# A nanobody against a Prevotellaceae uracil-DNA glycosylase-like protein

The surface this nanobody covers is an exposed beta-strand edge flanked by helices, on a uracil-DNA glycosylase-like domain-containing protein from Prevotellaceae.

Target sequence: MPTEVCEALDKYQPEYVVVWGKRLWDKMPGERWQDGEPIVVDGCSTATGAYLLNNGRRVKTMAVNHPSVGYSWDYWYRVLEKFFLH

Starting nanobody: EVQLVESGGGVVQPGGSLRLSCAASGFTLDNTILYWYRQAAGIERELIARIFDDGGTYYVDSVKGRFTISRDNSENTMYLQMNSLRAEDTGLYYCAALHEFSSLGILLYYWGQGTLVTVSS

Co-folded model of the target and the binder:
Amino acid sequence: MPTEVCEALDKYQPEYVVVWGKRLWDKMPGERWQDGEPIVVDGCSTATGAYLLNNGRRVKTMAVNHPSVGYSWDYWYRVLEKFFLH
Amino acid sequence: EVQLVESGGGVVQPGGSLRLSCAASGFTLDNTILYWYRQAAGIERELIARIFDDGGTYYVDSVKGRFTISRDNSENTMYLQMNSLRAEDTGLYYCAALHEFSSLGILLYYWGQGTLVTVSS
């Protein structure tokens, strides 16, 4: 899993990565990772960072938590819009 | 290699129409959210339309009723039909894709290169 993620990123060279859910986020590899600036929407902070790819590019990465009682998809779409433009 | 390639941009008079295409290669549009953005000179890129894998759509107010986003997964292509064009629609138009690379919940996001639309009287 962790090695497969980095290999996939090297192969596909995406502009951004979005990880669906805290459980998967906690299992993401620490290798090649660098913390970045959080995204703040409605006073709530979402952690971001980047993976260093084998060609020297950095690909920005964040997680979306699964919506639960009290959360909305509108909030997460606004976080993602900020992330993709940043 | 993954690519998104926009086409169909050009020069058009106010009130005219254009149809933009965004052809994807290196992945299929299944399980993919697709976007159109535009960027006018001197301002940041803005989202204008989004289409989900189930066909649900979203438009910003400034284009609602004039622009239609659509997708043809069998041609691996997304479209933007632009009607009743105005001078303020001038800009560089980009497609983007958020594609689930596996069933594990890891999604990859890609930008296209852009196609220029000029609405000039």
């Amino acid at each position: 899993m962790p090695t497969e993620v980095c290999e996939a990123l090297d192969k596909y060279q995406p502009e951004y990565v979005v990880v669906w859910g805290k459980r998967l986020w906690d299992k993401m590899p620490g290798e090649r990772w660098q913390d970045g600036e959080p995204i703040v929407v409605d006073g709530c902070s979402t952690a971001t960072g980047a993976y260093l790819l084998n060609n020297g590019r950095r690909v920005k990465t964040m997680a979306v938590n699964h919506p639960s009682v009290g959360y909305s998809w509108d909030y997460w779409y606004r976080v993602l819009e900020k992330f993709f433009l940043h | 290699e993954v690519q998104l390639v926009e086409s169909g941009g050009g020069v058009v008079q106010p009130g005219g129409s254009l149809r933009l295409s965004c052809a994807a290669s290196g992945f299929t549009l299944d399980n993919t959210i697709l976007y159109w953005y535009r960027q006018a000179a001197g301002i940041e890129r803005e989202l204008i339309a989004r289409i989900f894998d189930d066909g649900g759509t979203y438009y910003v107010d400034s284009v609602k009723g004039r622009f239609t986003i659509s997708r043809d997964n069998s041609e691996n292509t997304m479209y933007l039909q632009m009607n009743s064009l105005r001078a303020e629609d001038t800009g560089l138009y980009y497609c983007a894709a958020l594609h689930e690379f596996s069933s594990l919940g890891i999604l990859l996001y890609y930008w296209g290169q852009g196609t220029l639309v000029t609405v000039s009287s």

Structures and outcomes here are computed rather than measured, with each effect reflecting a model's assessment of the predicted interface. Numbering runs sequentially along each chain, without an antibody scheme.

The binder's CDR3 lies along the strand, where its G105, L107 and Y109 form backbone hydrogen bonds with target W20, V18, and E15 and Y16, respectively. CDR2 and framework residues cover the target helix bearing Y77, E81 and L85.

Each trial makes replacements in the reference, the best binder so far, which is initially the starting nanobody.

## Trial 1: F to R at position 101, L to W at 108, Y to L at 109

Can CDR3 rearrange its aromatic rings and take on a charge?

Result: Predicted binding is sharply reduced, and no reliable pose emerges. In the reference, binder F101 and L108 rest against target Y12, while binder Y109 meets target Y16 and F84. Both faces of the strand change together, so the cause is unclear.

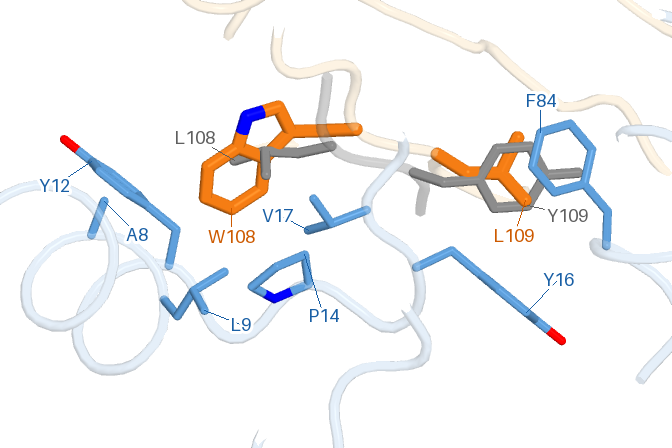
L to W at 108 and Y to L at 109 near target Y12, Y16 and F84, with old side chains gray, new ones orange and target residues blue. These views use one predicted model apiece and draw its polar contacts as dashes; some don't hold up in repeat predictions, and the text doesn't count them.

## Trial 2: Y to L at position 35, Y to N at 109, Y to R at 110

What happens when these tyrosines go?

Result: Predicted binding is greatly reduced, leaving the pose uncertain. Binder Y35 in CDR1 only grazes target F84, but Y109 and Y110 cover target Y16, F84 and P14. Polar replacements plausibly suit those hydrocarbon rings poorly.

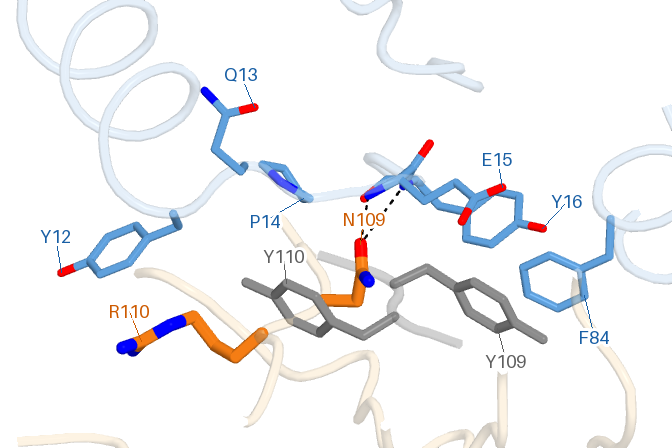
Y to N at 109 and Y to R at 110, with target P14, Y16 and F84.

## Trial 3: F to Y at position 101, L to I at 107, Y to Q at 110

How do two conservative replacements fare alongside a glutamine?

Result: They leave predicted binding much reduced, with no dependable pose. Glutamine removes the ring against target P14, and isoleucine branches closer to the backbone beside target V18. Either could matter, as could the added hydroxyl near target Y12.

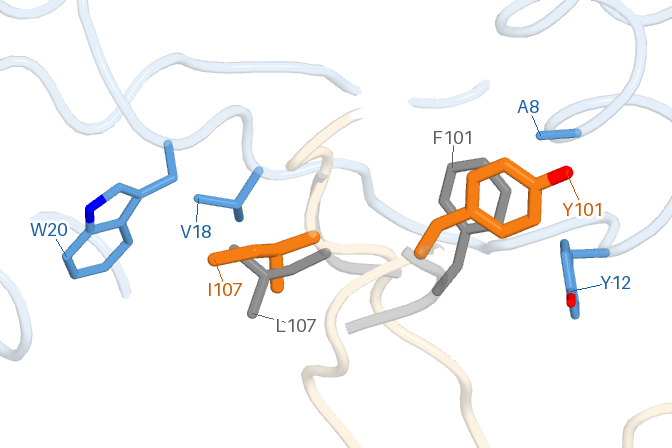
L to I at 107 and F to Y at 101, with target Y12, V18 and W20.

## Trial 4: R to M at position 50, L to I at 98, Y to L at 109

Can nonpolar chains stand in for a charge and a ring?

Result: Predicted binding is strongly reduced, and the binder cannot be placed reliably. Methionine cannot keep CDR2's salt bridge to target E81, while both other replacements alter side chains touching target F84.

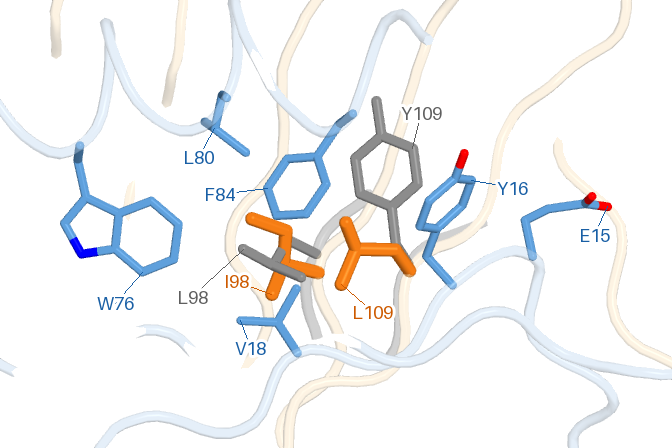
Y to L at 109 and L to I at 98, with target Y16 and F84.

## Trial 5: L to V at position 98, G to F at 105, Y to I at 109

What if bulk shifts within CDR3?

Result: Again predicted binding is greatly reduced, without a trustworthy pose. Smaller residues at 98 and 109 may leave target F84 poorly covered, and phenylalanine may crowd target W20.

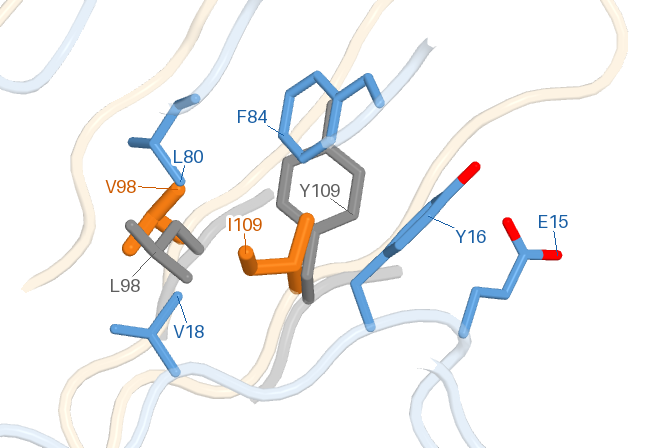
Y to I at 109 and L to V at 98, with target Y16 and F84.

## Trial 6: F to Y at position 52, G to M at 105, Y to V at 109

Does valine, a good strand former, suit 109?

Result: Predicted binding is severely reduced and the pose unresolved. Valine may be too short to span target Y16 and F84, although the replacements beside target Y77 and W20 could contribute.

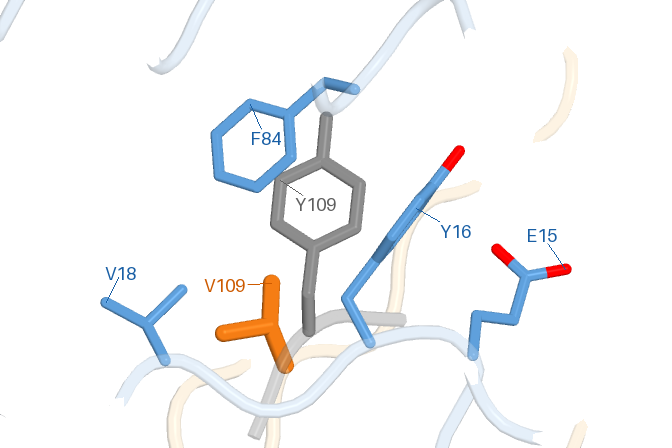
Y to V at 109, with target Y16 and F84.

## Trial 7: F to L at position 52, L to F at 104, G to M at 105

How does methionine at 105 fare in different company?

Result: Predicted binding is reduced. Binder L52 and F104 still touch target Y77 and M1, respectively, and binder M105 adds packing to its backbone bond with target W20. These contacts do not explain the loss.

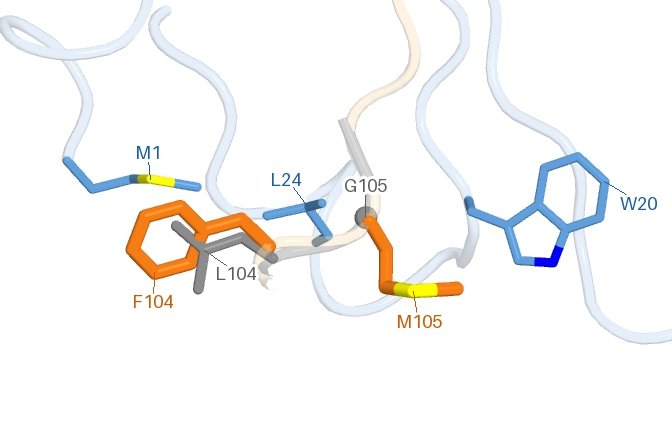
G to M at 105 and L to F at 104, with target M1 and W20.

## Trial 8: G to N at position 105, L to F at 107, Y to F at 109

What if the strand-pairing residues all change together?

Result: Predicted binding is improved, and this design becomes the reference. The backbone bonds persist, with binder N105 and F107 both lying against target W20, though 107 stops packing against target V18. Binder F109 still meets target Y16 and F84, suggesting that the hydroxyl is dispensable. Elsewhere, binder I106 reaches target L24, and framework W111 reaches target L85. No single replacement can claim the gain.

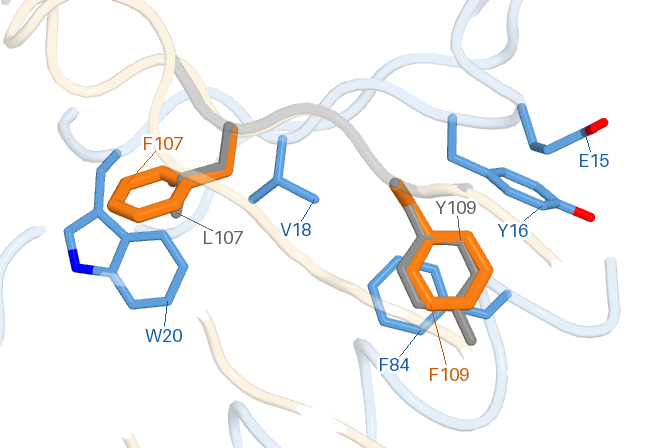
Y to F at 109 and L to F at 107, with target Y16, W20 and F84.

## Trial 9: L to F at position 108, F to L at 109, Y to V at 110

Can a ring at 108 substitute for those next door?

Result: Predicted binding is sharply reduced. Binder F108 gains target A8 and L9, but L109 loses the backbone bond to target E15, and V110 lets go of target P14. Binder W111 also loses target E15 and L85, so this end of the pairing appears to loosen.

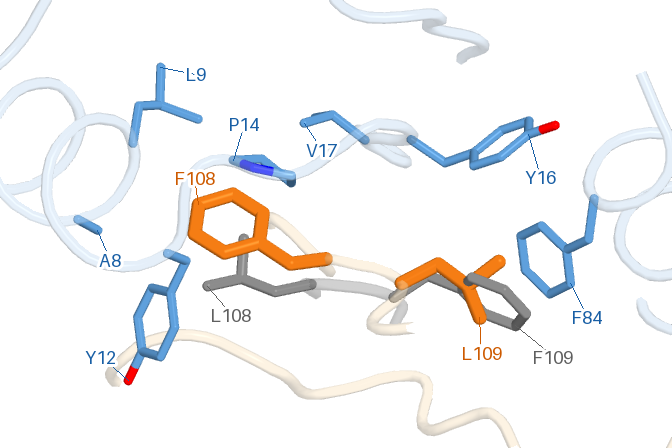
L to F at 108 and F to L at 109, with target A8, L9, Y16 and F84.

## Trial 10: F to I at position 101, N to G at 105, F to M at 107

What does a less aromatic CDR3 do?

Result: Predicted binding is essentially unchanged, so the reference stays. Binder I101 keeps target Y12 but loses A8. Glycine retains the backbone bond to target W20, and flexible methionine covers that tryptophan, suggesting that 107 needs no ring.

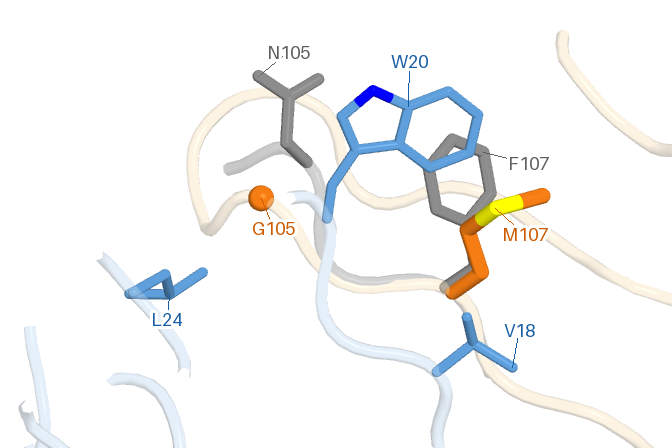
F to M at 107 and N to G at 105, with target V18 and W20.

## Trial 11: T to I at position 57, S to R at 103, L to F at 108

What does phenylalanine at 108 do with its aromatic neighbours in place?

Result: Predicted binding is improved, and all three replacements enter the reference. Binder F108 adds target A8 and L9 to its contacts with Y12, P14 and V17, while binder Y110 gains a hydrogen bond to target Y12's backbone. Positions 57 and 103 make no lasting contact before or after. Fuller packing is a plausible cause, but is not isolated.

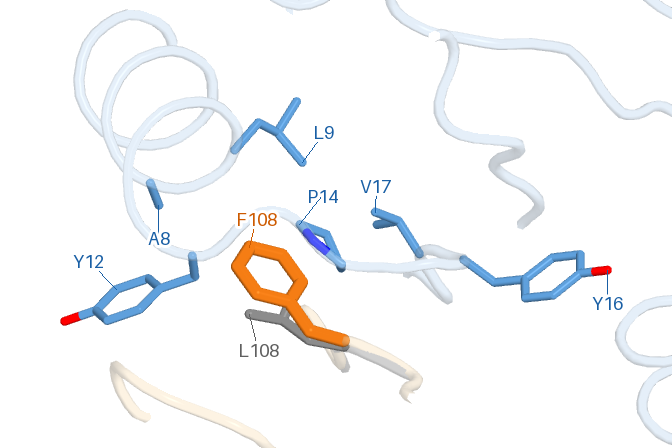
L to F at 108, with target A8, L9, Y12, P14 and V17.

## Trial 12: F to N at position 52, E to D at 100, F to L at 108

What if leucine returns, alongside two smaller polar residues?

Result: The reference holds, with predicted binding about unchanged. Binder L108 gives up target A8 and L9, N52 trades packing for a hydrogen bond with target Y77, and position 100 still has no steady partner. Either the effects offset each other or the ring at 108 matters only modestly.

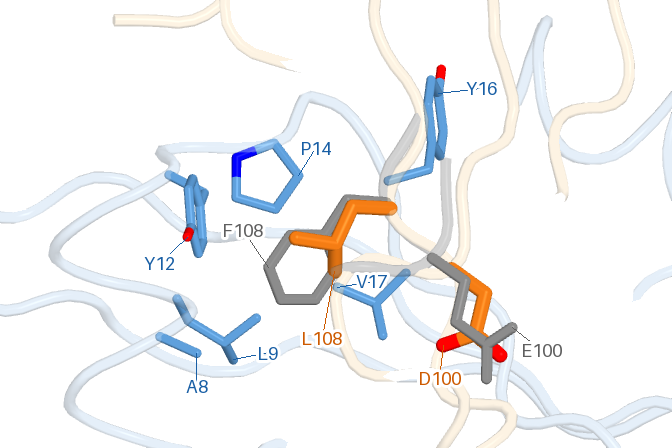
F to L at 108 and E to D at 100, with target A8, L9 and Y12.

## Trial 13: N to Y at position 105, I to Y at 106, Y to N at 110

Can tyrosines move to the other end of the strand?

Result: Predicted binding is greatly reduced. Binder Y106 extends from target L24 to V5, V19 and M28. However, binder Y105 keeps only its backbone bond to target W20, and N110 loses target Y12 and P14. New packing apparently cannot make up for these losses.

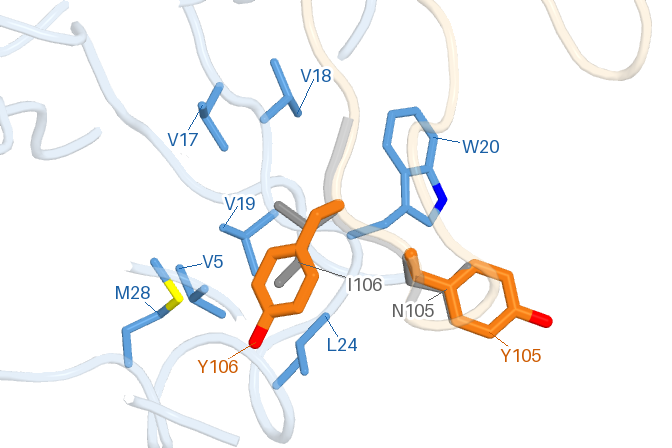
I to Y at 106 and N to Y at 105, with target V5, W20, L24 and M28.

## Trial 14: R to Q at position 50, F to P at 52, F to I at 109

How does a remodelled CDR2 combine with isoleucine at 109?

Result: The combination leaves predicted binding heavily reduced and the pose undetermined. Binder R50 and F52 both touch target Y77 in the reference, and proline may distort their backbone. Isoleucine also removes the ring that meets target Y16 and F84.

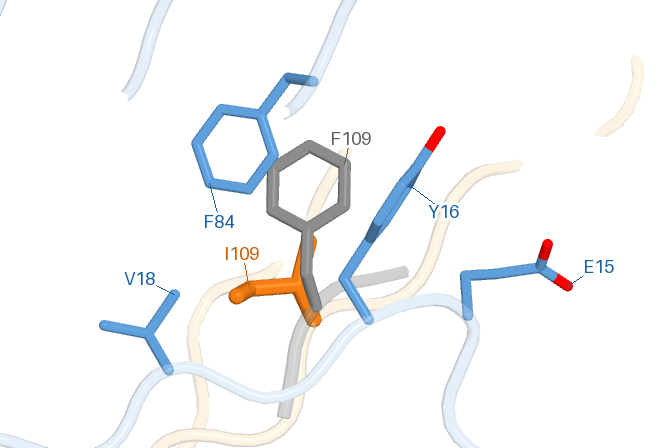
F to I at 109, with target Y16 and F84.

## Trial 15: F to Y at position 52, F to L at 101, F to V at 107

What follows when one phenylalanine gains a hydroxyl and two shrink?

Result: Predicted binding is reduced. Binder Y52 and L101 keep target Y77 and Y12, respectively. Binder V107 retains its backbone bond but no longer reaches target W20. Other binder residues gain target Y12 as contacts with the target's E81 helix fall away, suggesting a shifted pose.

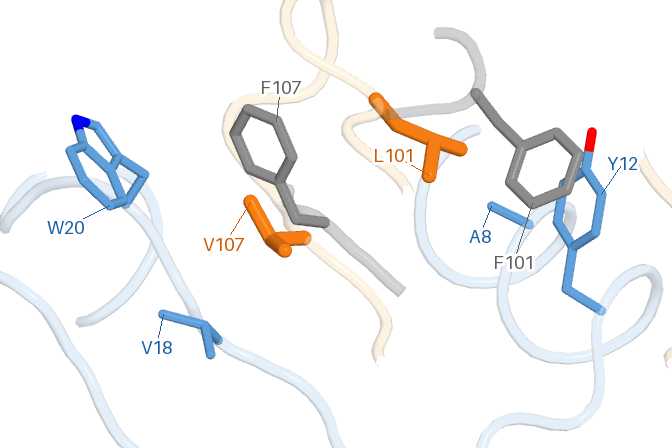
F to V at 107 and F to L at 101, with target Y12, V18 and W20.

## Trial 16: L to M at position 98, N to L at 105, F to V at 108

Is being hydrophobic enough at these positions?

Result: Predicted binding is much reduced, and no convincing pose forms. Valine probably underfills the hollow between target A8, L9 and V17. The replacements facing target F84 and W20 may also contribute.

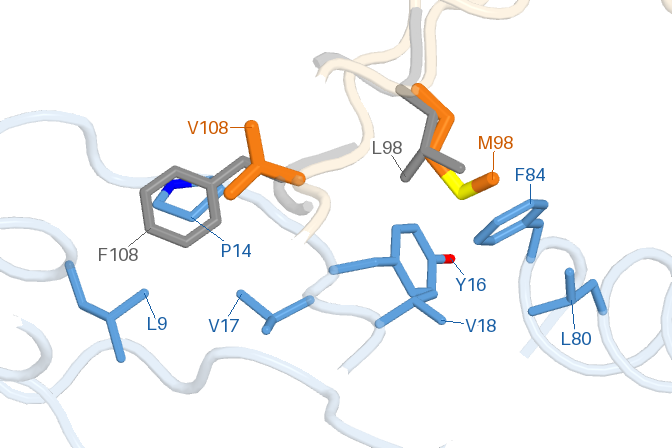
F to V at 108 and L to M at 98, with target L9, V17 and F84.

## Trial 17: I to Q at position 106, F to Y at 107, F to V at 108

Can the middle of the strand become more polar?

Result: Predicted binding is steeply reduced, with the binder's placement uncertain. Glutamine would bring an amide to nonpolar target L24 and tyrosine a hydroxyl near target W20, while valine shortens 108. Their effects cannot be separated.

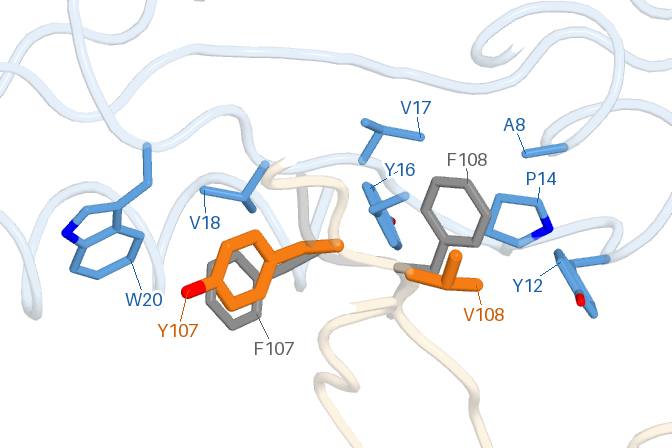
F to V at 108 and F to Y at 107, laid onto the reference pose, with target Y12, V17 and W20.

## Trial 18: F to L at position 101, F to M at 107, F to L at 108

Can leucine and methionine take over from these rings?

Result: Predicted binding is roughly unchanged, and the reference is kept. Binder L101 holds target Y12, M107 covers target V18 as well as W20, and L108 retains target Y12, P14 and V17 while losing A8 and L9. Nonpolar chains of sufficient reach seem adequate here.

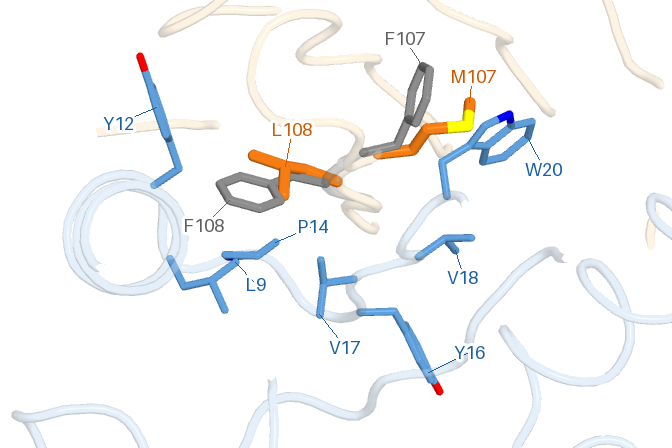
F to L at 108 and F to M at 107, with target Y12, V17, V18 and W20.

## Trial 19: N to M at position 105, I to N at 106, F to L at 109

What if asparagine moves along by one and leucine takes 109?

Result: Predicted binding is greatly reduced, and no settled pose appears. Asparagine is a poor chemical match for target L24, and leucine lacks the flat face presented to target Y16 and F84. Either may contribute, as may methionine beside target W20.

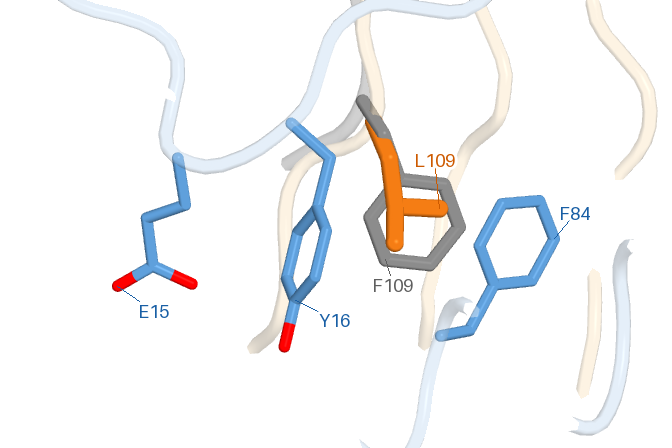
F to L at 109, with target E15, Y16 and F84.

## The final design and what this target wants

The best design comes from trial 11, with predicted binding greatly improved over the start. It carries T to I at position 57, S to R at 103, G to N at 105, L to F at both 107 and 108, and Y to F at 109.

Final nanobody: EVQLVESGGGVVQPGGSLRLSCAASGFTLDNTILYWYRQAAGIERELIARIFDDGGIYYVDSVKGRFTISRDNSENTMYLQMNSLRAEDTGLYYCAALHEFSRLNIFFFYWGQGTLVTVSS

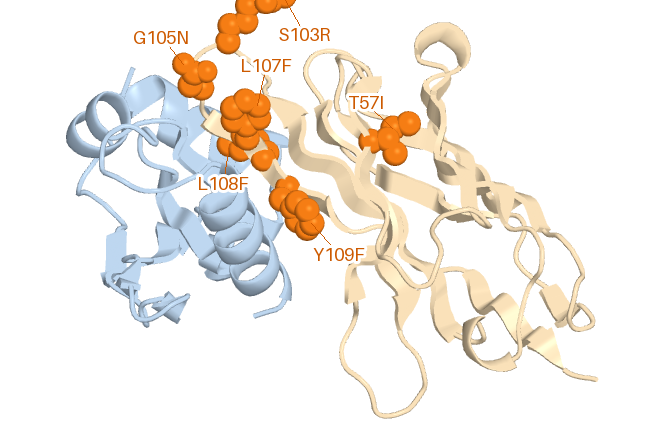
The whole final complex, with the target pale blue, the binder pale orange and side chains that differ from the start as orange spheres.

The predictions favor a CDR3 that pairs its backbone with the target strand from E15 to W20 and covers the hydrophobic surface on either side. Because replacements come in groups, each positional preference is an inference.

The clearest pattern is F or Y at binder 109, against target Y16 and F84, followed by Y at 110 over target P14. Position 108 suits F or L among target Y12, P14 and V17, and 107 suits F, M or L against target W20. The predictions also favor I at 106 and G or N at 105, with more latitude at 52 and 101. Binder L98 and framework Y37, L47 and W111 complete the cover of target E81, F84 and L85.

The choices to avoid are those seen only with reduced predicted binding: a nonaromatic residue at 109 or 110, V or W at 108, V, I or Y at 107, an amide or Y at 106, and a bulky side chain at 105.